The target is an RsaL-like helix-turn-helix domain-containing protein from Rhodocyclales, and the binder is an antibody Fv.

Target sequence: MARKGRAKVCKAITDPQTYRQATGLNQSAFWAPLGVTQSGGSRYESTGRAIPTPVALLLVLRDQGIINDEILEEARRTVDASRG

Starting design: VH: DVQLQESGPSLVKPSQTLSLTCSVTGDSVTSFDWSWIRKFPGNRLEYMGYVLSSGRPNYNPSLKSRISITRDTSKNQYYLDLNSVTTEDTATYYCANLYLGYWGQGTLVTVSA VL: DIVLTQSPATLSVTPGNSVSLSCRASQSVGSGVHWYQQKSHESPRLLIKAASILQSGIPSRFSGSGSGTDFTLSINSVETEDFGMYFCQQSRKSNLTFGGGTKLEIK

Backbone model:
């Protein structure tokens, strides 16, 4: 059955803990490439916390394979160089 | 429209370096990440590596000791160099932007004595 | 490395019938699987991005589904121009990998 007019829900946003556990990564390894500390990631994985839009966008792009952690690391080098 | 075209030799002898050029038209070679992919006889595709928009390469670990991917922004081209080739490197070689789905026509390179 | 296993290796179909092609990843890749068609003597053609996003210009009889480790490309009412090789590819990890392919051929 063809889907009609609805954007796909990203499980990394709606249930980040279960999503992360399926990757086999601990919280530090999963969240740090996105610029999120382990404790920040733990907070997003508990109930009731909204993931900020910038982080949510990165989660979607990584889930879709548009970016990956190596690309994110390269971007982080540019961020560090830009802050000098 | 972005177009990609591979060029280089169709025959290379074992132990030599295979060198290919990808010419990019319709956009700058600095605008995207650009890949080299090869297809072996028997229809197996292998990612070889890419050059990031920054100019930094990423390589398939199985090729890391033999591969170099570089670019020349003034010519709007990027390159593949594969050292110490054997007959197992016989394949059709493609340049590509995998995110946007742009591929060159492919060039068959045969490695034989 | 993430291994992508495509099945079946060959799929024979009569035009007009529908088919499903399987791609299974050795570890979770989220939705980061893409589908390509390659006909003889042609370059691969991107059909589906990110498991389910149909590329512009691709007929709507193509669709994709799945996430995590199990992915499906579906072709409703196969047409004669659809015969050829189909590959899945993951980009969730930087060492990009392709599946071994499924050959779709006329029955």
């Amino acid at each position: 059955m063809a889907r009609k007019g609805r954007a796909k829900v990203c499980k990394a946003i709606t249930d980040p803990q279960t999503y992360r556990q399926a990757t086999g990564l601990n919280q530090s390894a999963f969240w740090a490439p996105l610029g999120v500390t382990q404790s920040g990631g733990s907070r997003y994985e508990s109930t009731g916390r909204a993931i900020p839009t910038p982080v949510a966008l990165l989660l979607v792009l990584r889930d879709q394979g548009i970016i990956n952690d190596e690309i994110l690391e390269e971007a982080r080098r540019t961020v560090d160089a830009s802050r000098g | 429209d972005v177009q990609l075209q591979e060029s280089g030799p169709s025959l290379v002898k074992p132990s030599q370096t295979l060198s290919l050029t990808c010419s990019v038209t319709g956009d700058s070679v600095t605008s995207f990440d650009w890949s080299w992919i090869r297809k072996f006889p028997g229809n197996r595709l292998e990612y070889m590596g890419y050059v990031l928009s920054s100019g930094r390469p990423n390589y398939n670990p199985s090729l890391k000791s033999r591969i170099s991917i570089t670019r020349d922004t003034s010519k709007n081209q990027y390159y593949l160099d594969l050292n110490s080739v054997t007959t197992e490197d016989t394949a059709t070689y493609y340049c590509a932007n995998l995110y946007l789905g742009y591929w060159g026509q492919g060039t068959l390179v045969t490695v034989s004595a | 490395d993430i291994v992508l296993t495509q099945s079946p290796a060959t799929l024979s179909v009569t035009p007009g019938n529908s088919v499903s092609l399987s791609c299974r990843a050795s570890q979770s890749v989220g939705s980061g699987v893409h589908w390509y068609q390659q006909k003889s003597h042609e370059s691969p053609r991107l059909l589906i991005k990110a498991a389910s996003i149909l590329q512009s210009g691709i007929p709507s009889r193509f669709s994709g589904s799945g996430s995590g480790t199990d992915f499906t490309l579906s072709i409703n009412s196969v047409e004669t121009e659809d015969f050829g090789m189909y590959f899945c590819q993951q980009s969730r990890k930087s060492n990009l990998t392709f599946g071994g392919g499924t050959k779709l051929e006329i029955k």

Residues are numbered sequentially along each chain; antibody residues are marked VH or VL. The site spans the target's Tyr19 to Leu25 and Arg62 to Arg77, a mix of helix and loop rich in acidic side chains. All structures and outcomes here come from computation, not measurement.

## VH 56

Problem: What happens on changing VH arginine 56 to serine?

Solution: Predicted affinity falls. The arginine forms a salt bridge with target Glu74 and rests against Arg77, despite their like charges. The serine candidate cannot be placed reliably, so the lost bridge is only a plausible cause.

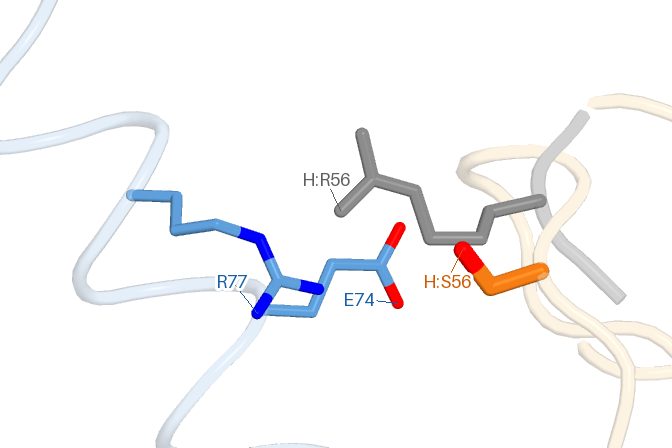
VH arginine 56 to serine near Glu74 and Arg77, with the old side chain gray, the new one orange and target residues blue. These views use one predicted model apiece and draw its polar contacts as dashes; the description keeps to bonds found in a majority of the models.

## VH 50 and 56

Problem: How about VH tyrosine 50 to valine with VH arginine 56 to aspartate?

Solution: The pair is expected to hurt. VH Tyr50 only grazes target Asn68, and aspartate might repel Glu74 where arginine attracts it. The pose is uncertain, and neither swap can be singled out.

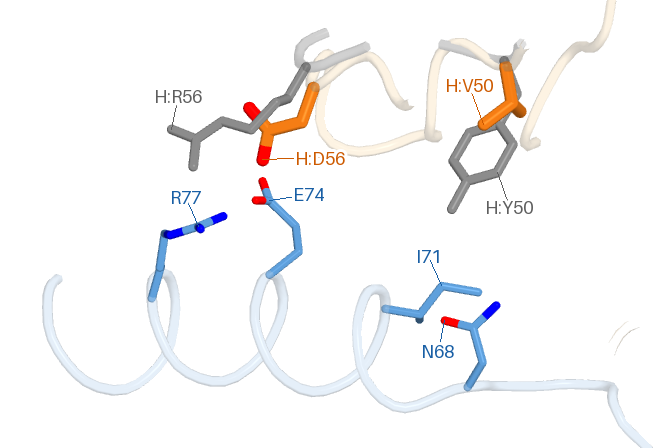
VH tyrosine 50 to valine and arginine 56 to aspartate, overlaid on the earlier pose near Asn68 and Glu74.

## VL 92

Problem: What does VL arginine 92 to phenylalanine do?

Solution: Predicted affinity rises sharply, making this the current lead. The arginine presses against target Arg62, positive against positive. Phenylalanine packs on Thr23, Arg62 and Asp63, while VL Ser28 gains contact with Ala22. Trading repulsion for a broad, neutral surface probably explains the gain.

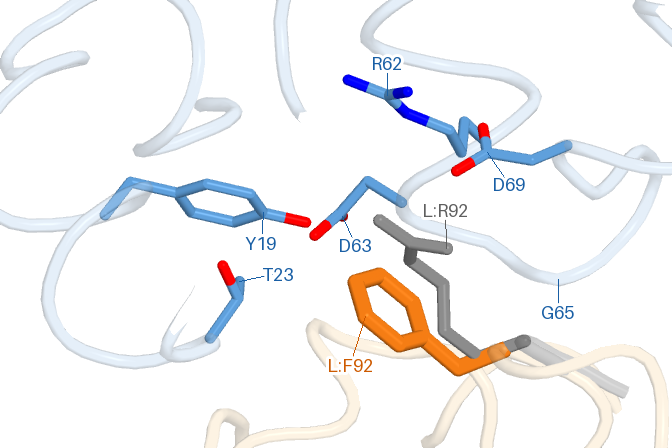
VL arginine 92 to phenylalanine among Thr23, Arg62 and Asp63.

## VL 92 again

Problem: And VL phenylalanine 92 to leucine?

Solution: This swap is computed to be unfavorable. Leucine only brushes target Tyr19, Arg62, Asp63 and Asn68, though VH Arg56 picks up packing on Arg77. Being hydrophobic seems insufficient without the ring's size and flat face.

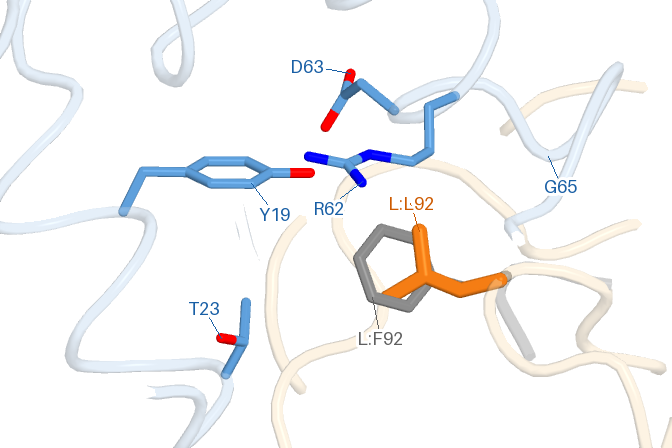
VL phenylalanine 92 to leucine beside Tyr19, Thr23, Arg62 and Asp63.

## VH 58 and VL 93

Problem: What comes of VH asparagine 58 to serine plus VL lysine 93 to arginine?

Solution: Predicted affinity rises, and both swaps join the current lead. Serine keeps asparagine's hydrogen bond to target Glu70 but loses its packing. Where lysine skims Leu25, arginine packs against it and hydrogen-bonds to the Thr23 backbone. VL Ser28 adds a backbone bond with Ala22, and VL Phe92 reaches Tyr19. The credit cannot be divided between the swaps.

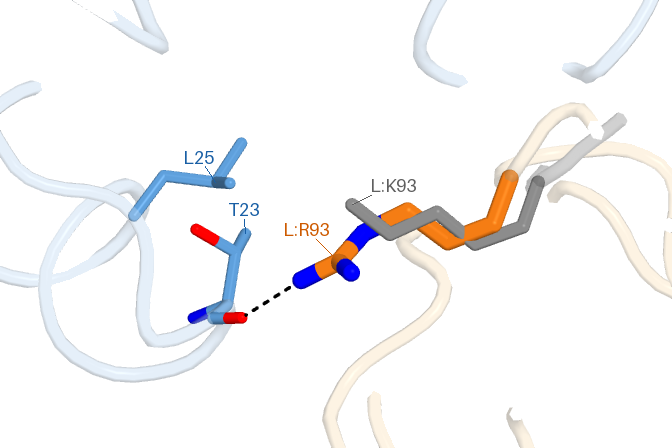
VL lysine 93 to arginine beside Thr23 and Leu25.

## VH 58

Problem: How does VH serine 58 to aspartate fare?

Solution: It is expected to hurt badly, and no dependable pose emerges. Serine and asparagine can both donate a hydrogen bond to target Glu70; aspartate normally cannot, and would probably repel it.

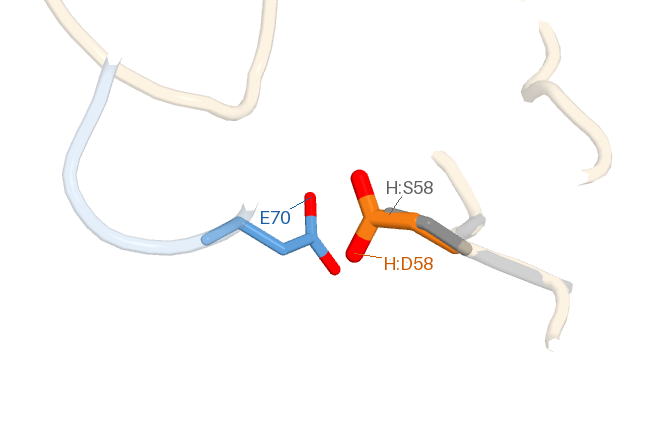
VH serine 58 to aspartate, overlaid on the earlier pose near Glu70.

## VL 29 and 30

Problem: What about VL valine 29 to asparagine with VL glycine 30 to alanine?

Solution: Predicted affinity falls steeply, with the pose left in doubt. Both original residues lightly touch target Asp63, and the glycine also brushes Tyr19. Such faint contacts explain little, though the swaps might distort the loop.

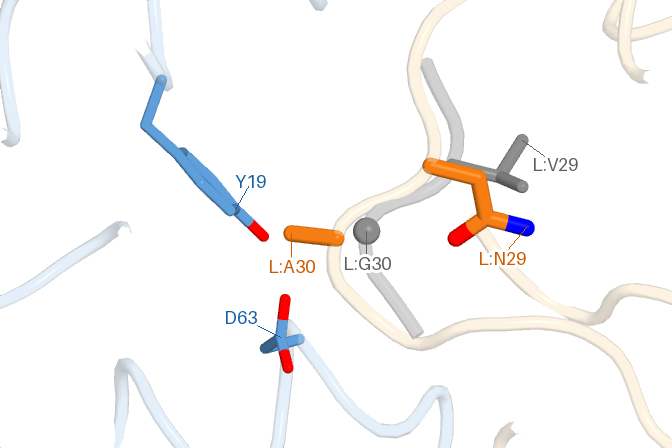
VL valine 29 to asparagine and glycine 30 to alanine, overlaid on the earlier pose near Tyr19 and Asp63.

## VL 31

Problem: Does VL serine 31 to asparagine matter?

Solution: Predicted affinity holds about level, so serine stays. Asparagine loses a hydrogen bond to target Lys8 and packing on Asp63, but retains the hydrogen bonds to Asp63. Most of these use the binder's backbone, which may explain the tolerance.

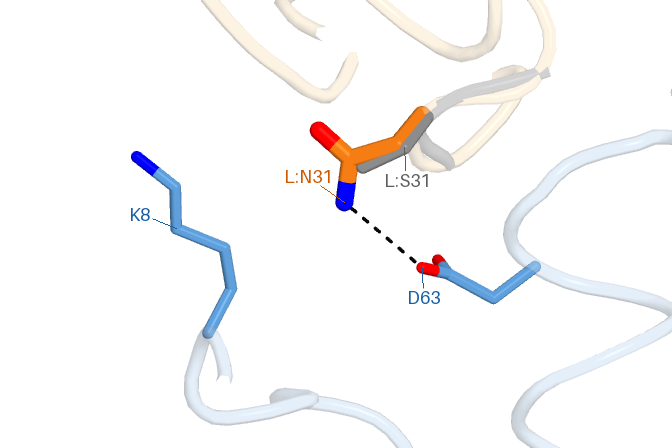
VL serine 31 to asparagine near Lys8 and Asp63.

## VL 28

Problem: What follows from VL serine 28 to histidine?

Solution: The swap is computed to be roughly neutral and is not kept. Histidine loses the backbone bond with target Ala22 but extends packing to Tyr19 and Thr23, while VL Ser94 gains hydrogen bonds to Asp69. Gains and losses appear to cancel.

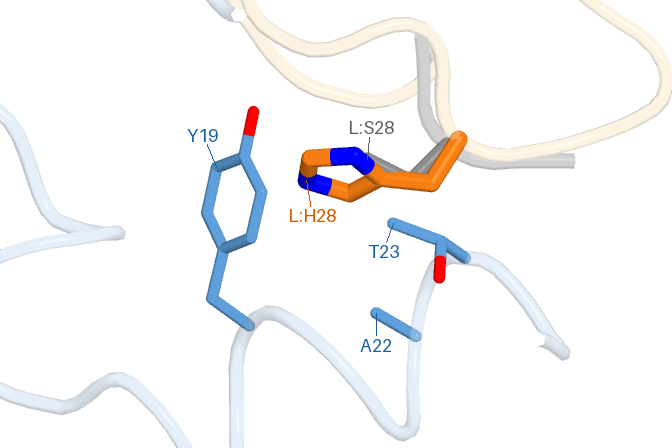
VL serine 28 to histidine beside Tyr19, Ala22 and Thr23.

## VH 33

Problem: What is the effect of VH aspartate 33 to serine?

Solution: It is expected to help, and enters the current lead. Aspartate grazes target Ile71 and serine makes no lasting contact, so contacts do not explain the gain. Removing negative charge near an acidic surface is one possibility.

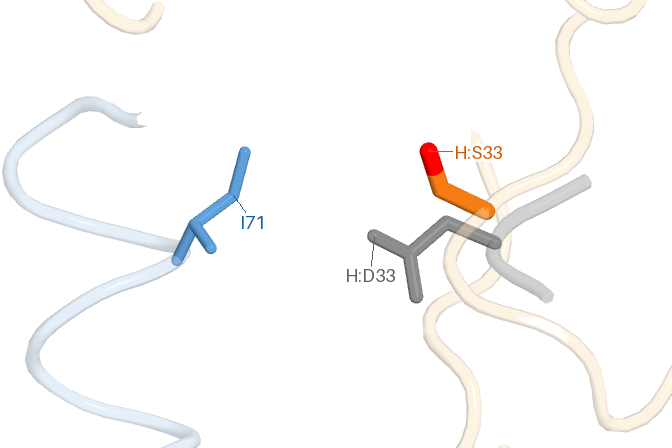
VH aspartate 33 to serine near Ile71.

## VL 92 and 93

Problem: What if VL phenylalanine 92 to arginine accompanies VL arginine 93 to lysine?

Solution: Together they are computed to be strongly unfavorable. VL Arg92 again meets the like charge of target Arg62. VL Lys93 merely brushes Asn68, giving up Thr23 and Leu25, and VL Ser28 loses its Ala22 bond and Thr23 packing. These neighboring contacts seem to support one another.

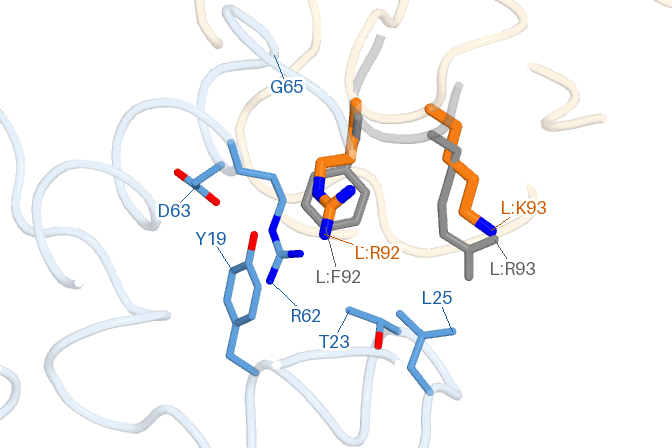
VL phenylalanine 92 to arginine and arginine 93 to lysine near Thr23, Leu25 and Arg62.

## VH 50 and VL 30

Problem: How do VH tyrosine 50 to glutamate and VL glycine 30 to tryptophan fare together?

Solution: Predicted affinity drops a long way, and the placement is unreliable. In the current lead, VH Tyr50 hydrogen-bonds to target Glu70, which glutamate might repel. Tryptophan could crowd Tyr19 and Asp63, which glycine just touches. Either or both may be responsible.

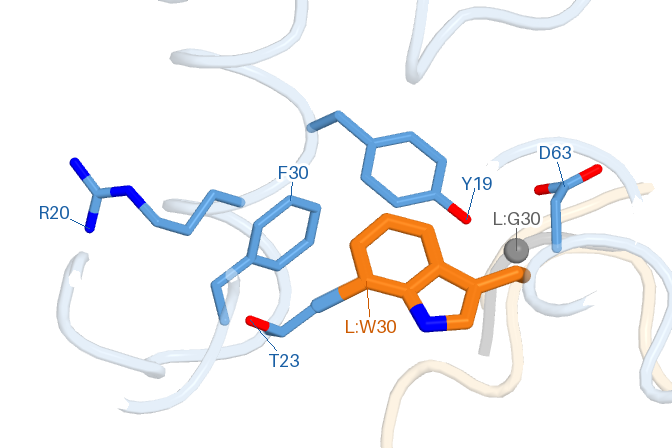
VL glycine 30 to tryptophan near Tyr19, Thr23 and Asp63.

## VL 28 again

Problem: What does VL serine 28 to histidine do now that VH Ser33 is present?

Solution: This time predicted affinity falls. Serine here packs on target Ala22 and Thr23; histidine trades Thr23 for Tyr19 and again loses the Ala22 backbone bond. No new Asp69 bonds compensate, which may account for the difference.

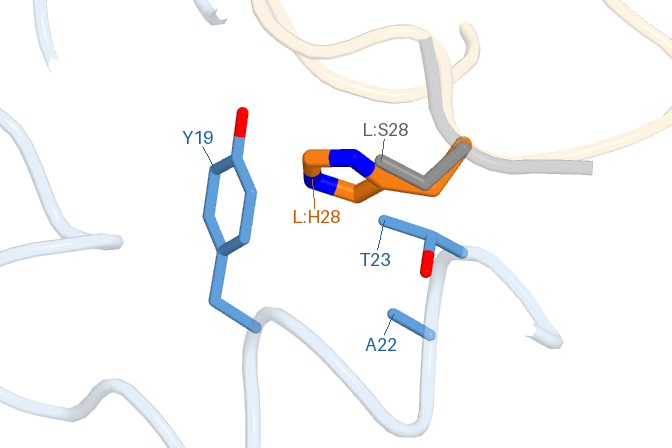
VL serine 28 to histidine near Tyr19, Ala22 and Thr23.

## VL 55 and 93

Problem: What about VL glutamine 55 to glutamate with VL arginine 93 to serine?

Solution: The combination is expected to hurt considerably. Neither residue at VL 55 keeps contact with the target. Serine loses arginine's hold on target Thr23 and Leu25 and only grazes Asn68. That loss is the visible suspect, but the added negative charge could also matter.

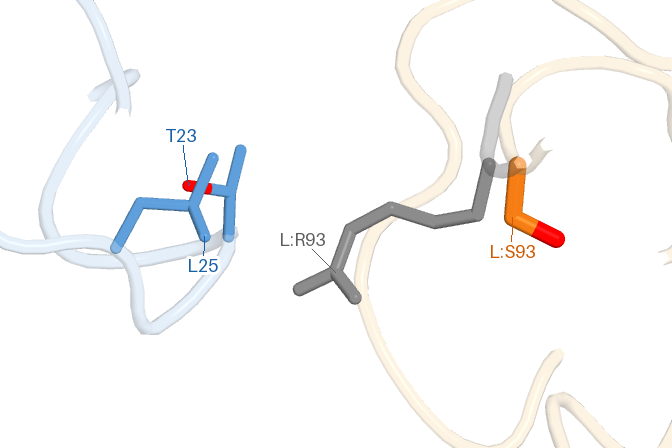
VL arginine 93 to serine near Thr23 and Leu25.

## VH 32

Problem: How does VH phenylalanine 32 to glycine turn out?

Solution: Predicted affinity is essentially unchanged, and phenylalanine stays. Neither residue touches the target consistently in this comparison, so there is apparently little to lose.

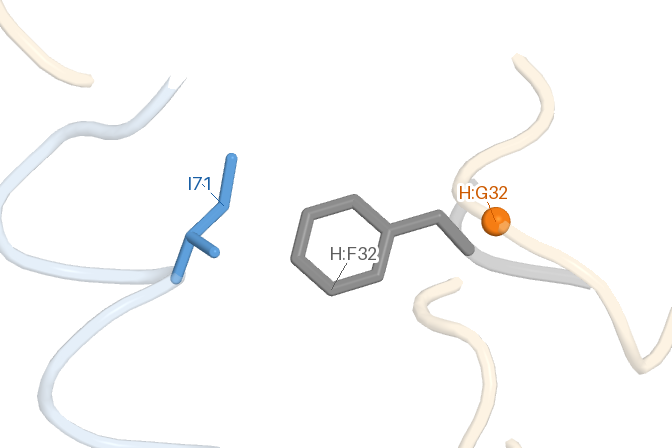
VH phenylalanine 32 to glycine near Ile71.

## VH 50

Problem: What happens with VH tyrosine 50 to asparagine?

Solution: The swap is computed to be favorable and joins the current lead. Asparagine preserves the hydrogen bond to target Glu70, while the backbones of VL Ser91 and VL Ser94 gain bonds to Asn68 and Asp69, respectively. The smaller side chain may let that VL loop settle closer.

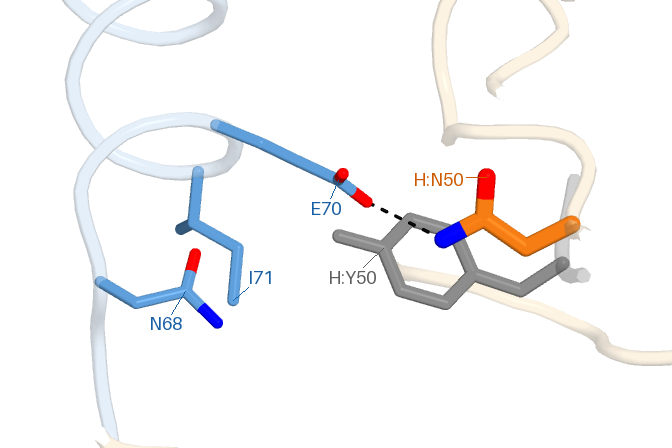
VH tyrosine 50 to asparagine near Asn68, Glu70 and Ile71.

## What this target wants

That last candidate is the best overall, with a confidently modelled interface and predicted affinity far above the start. It carries VH Ser33, Asn50 and Ser58, plus VL Phe92 and Arg93.

Final design: VH: DVQLQESGPSLVKPSQTLSLTCSVTGDSVTSFSWSWIRKFPGNRLEYMGNVLSSGRPSYNPSLKSRISITRDTSKNQYYLDLNSVTTEDTATYYCANLYLGYWGQGTLVTVSA VL: DIVLTQSPATLSVTPGNSVSLSCRASQSVGSGVHWYQQKSHESPRLLIKAASILQSGIPSRFSGSGSGTDFTLSINSVETEDFGMYFCQQSFRSNLTFGGGTKLEIK

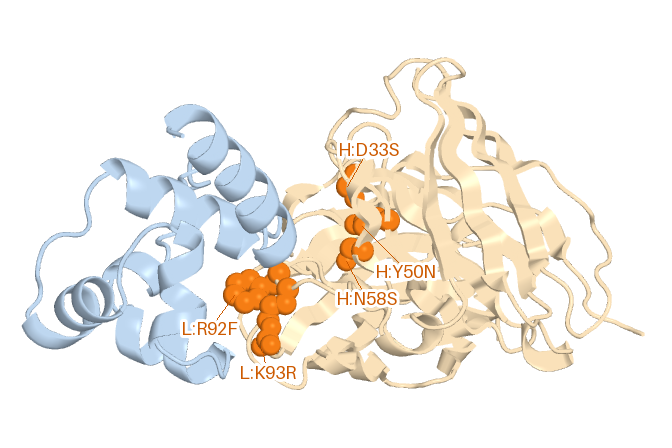
The final complex, with the target pale blue, the binder pale orange and changed side chains as orange spheres.

The predictions favor an aromatic ring at VL 92, against target Tyr19, Thr23, Arg62 and Asp63, over arginine or leucine. Arginine at VL 93 reaches Thr23 and Leu25, although it is never tested alone. Nearby, they favor keeping VL Ser28, Val29 and Gly30, along with the backbone bonds from VL 31 and 32 to Asp63.

Facing target Glu70, they favor compact, neutral hydrogen-bond donors: VH Asn50 and Ser58. Arginine remains preferred at VH 56, though its Glu74 salt bridge is absent from the final model.

Above all, the predictions discourage positive charge against target Arg62 and acidic side chains at VH 33, 50, 56 and 58, with the evidence for 50 and 56 coming from paired swaps.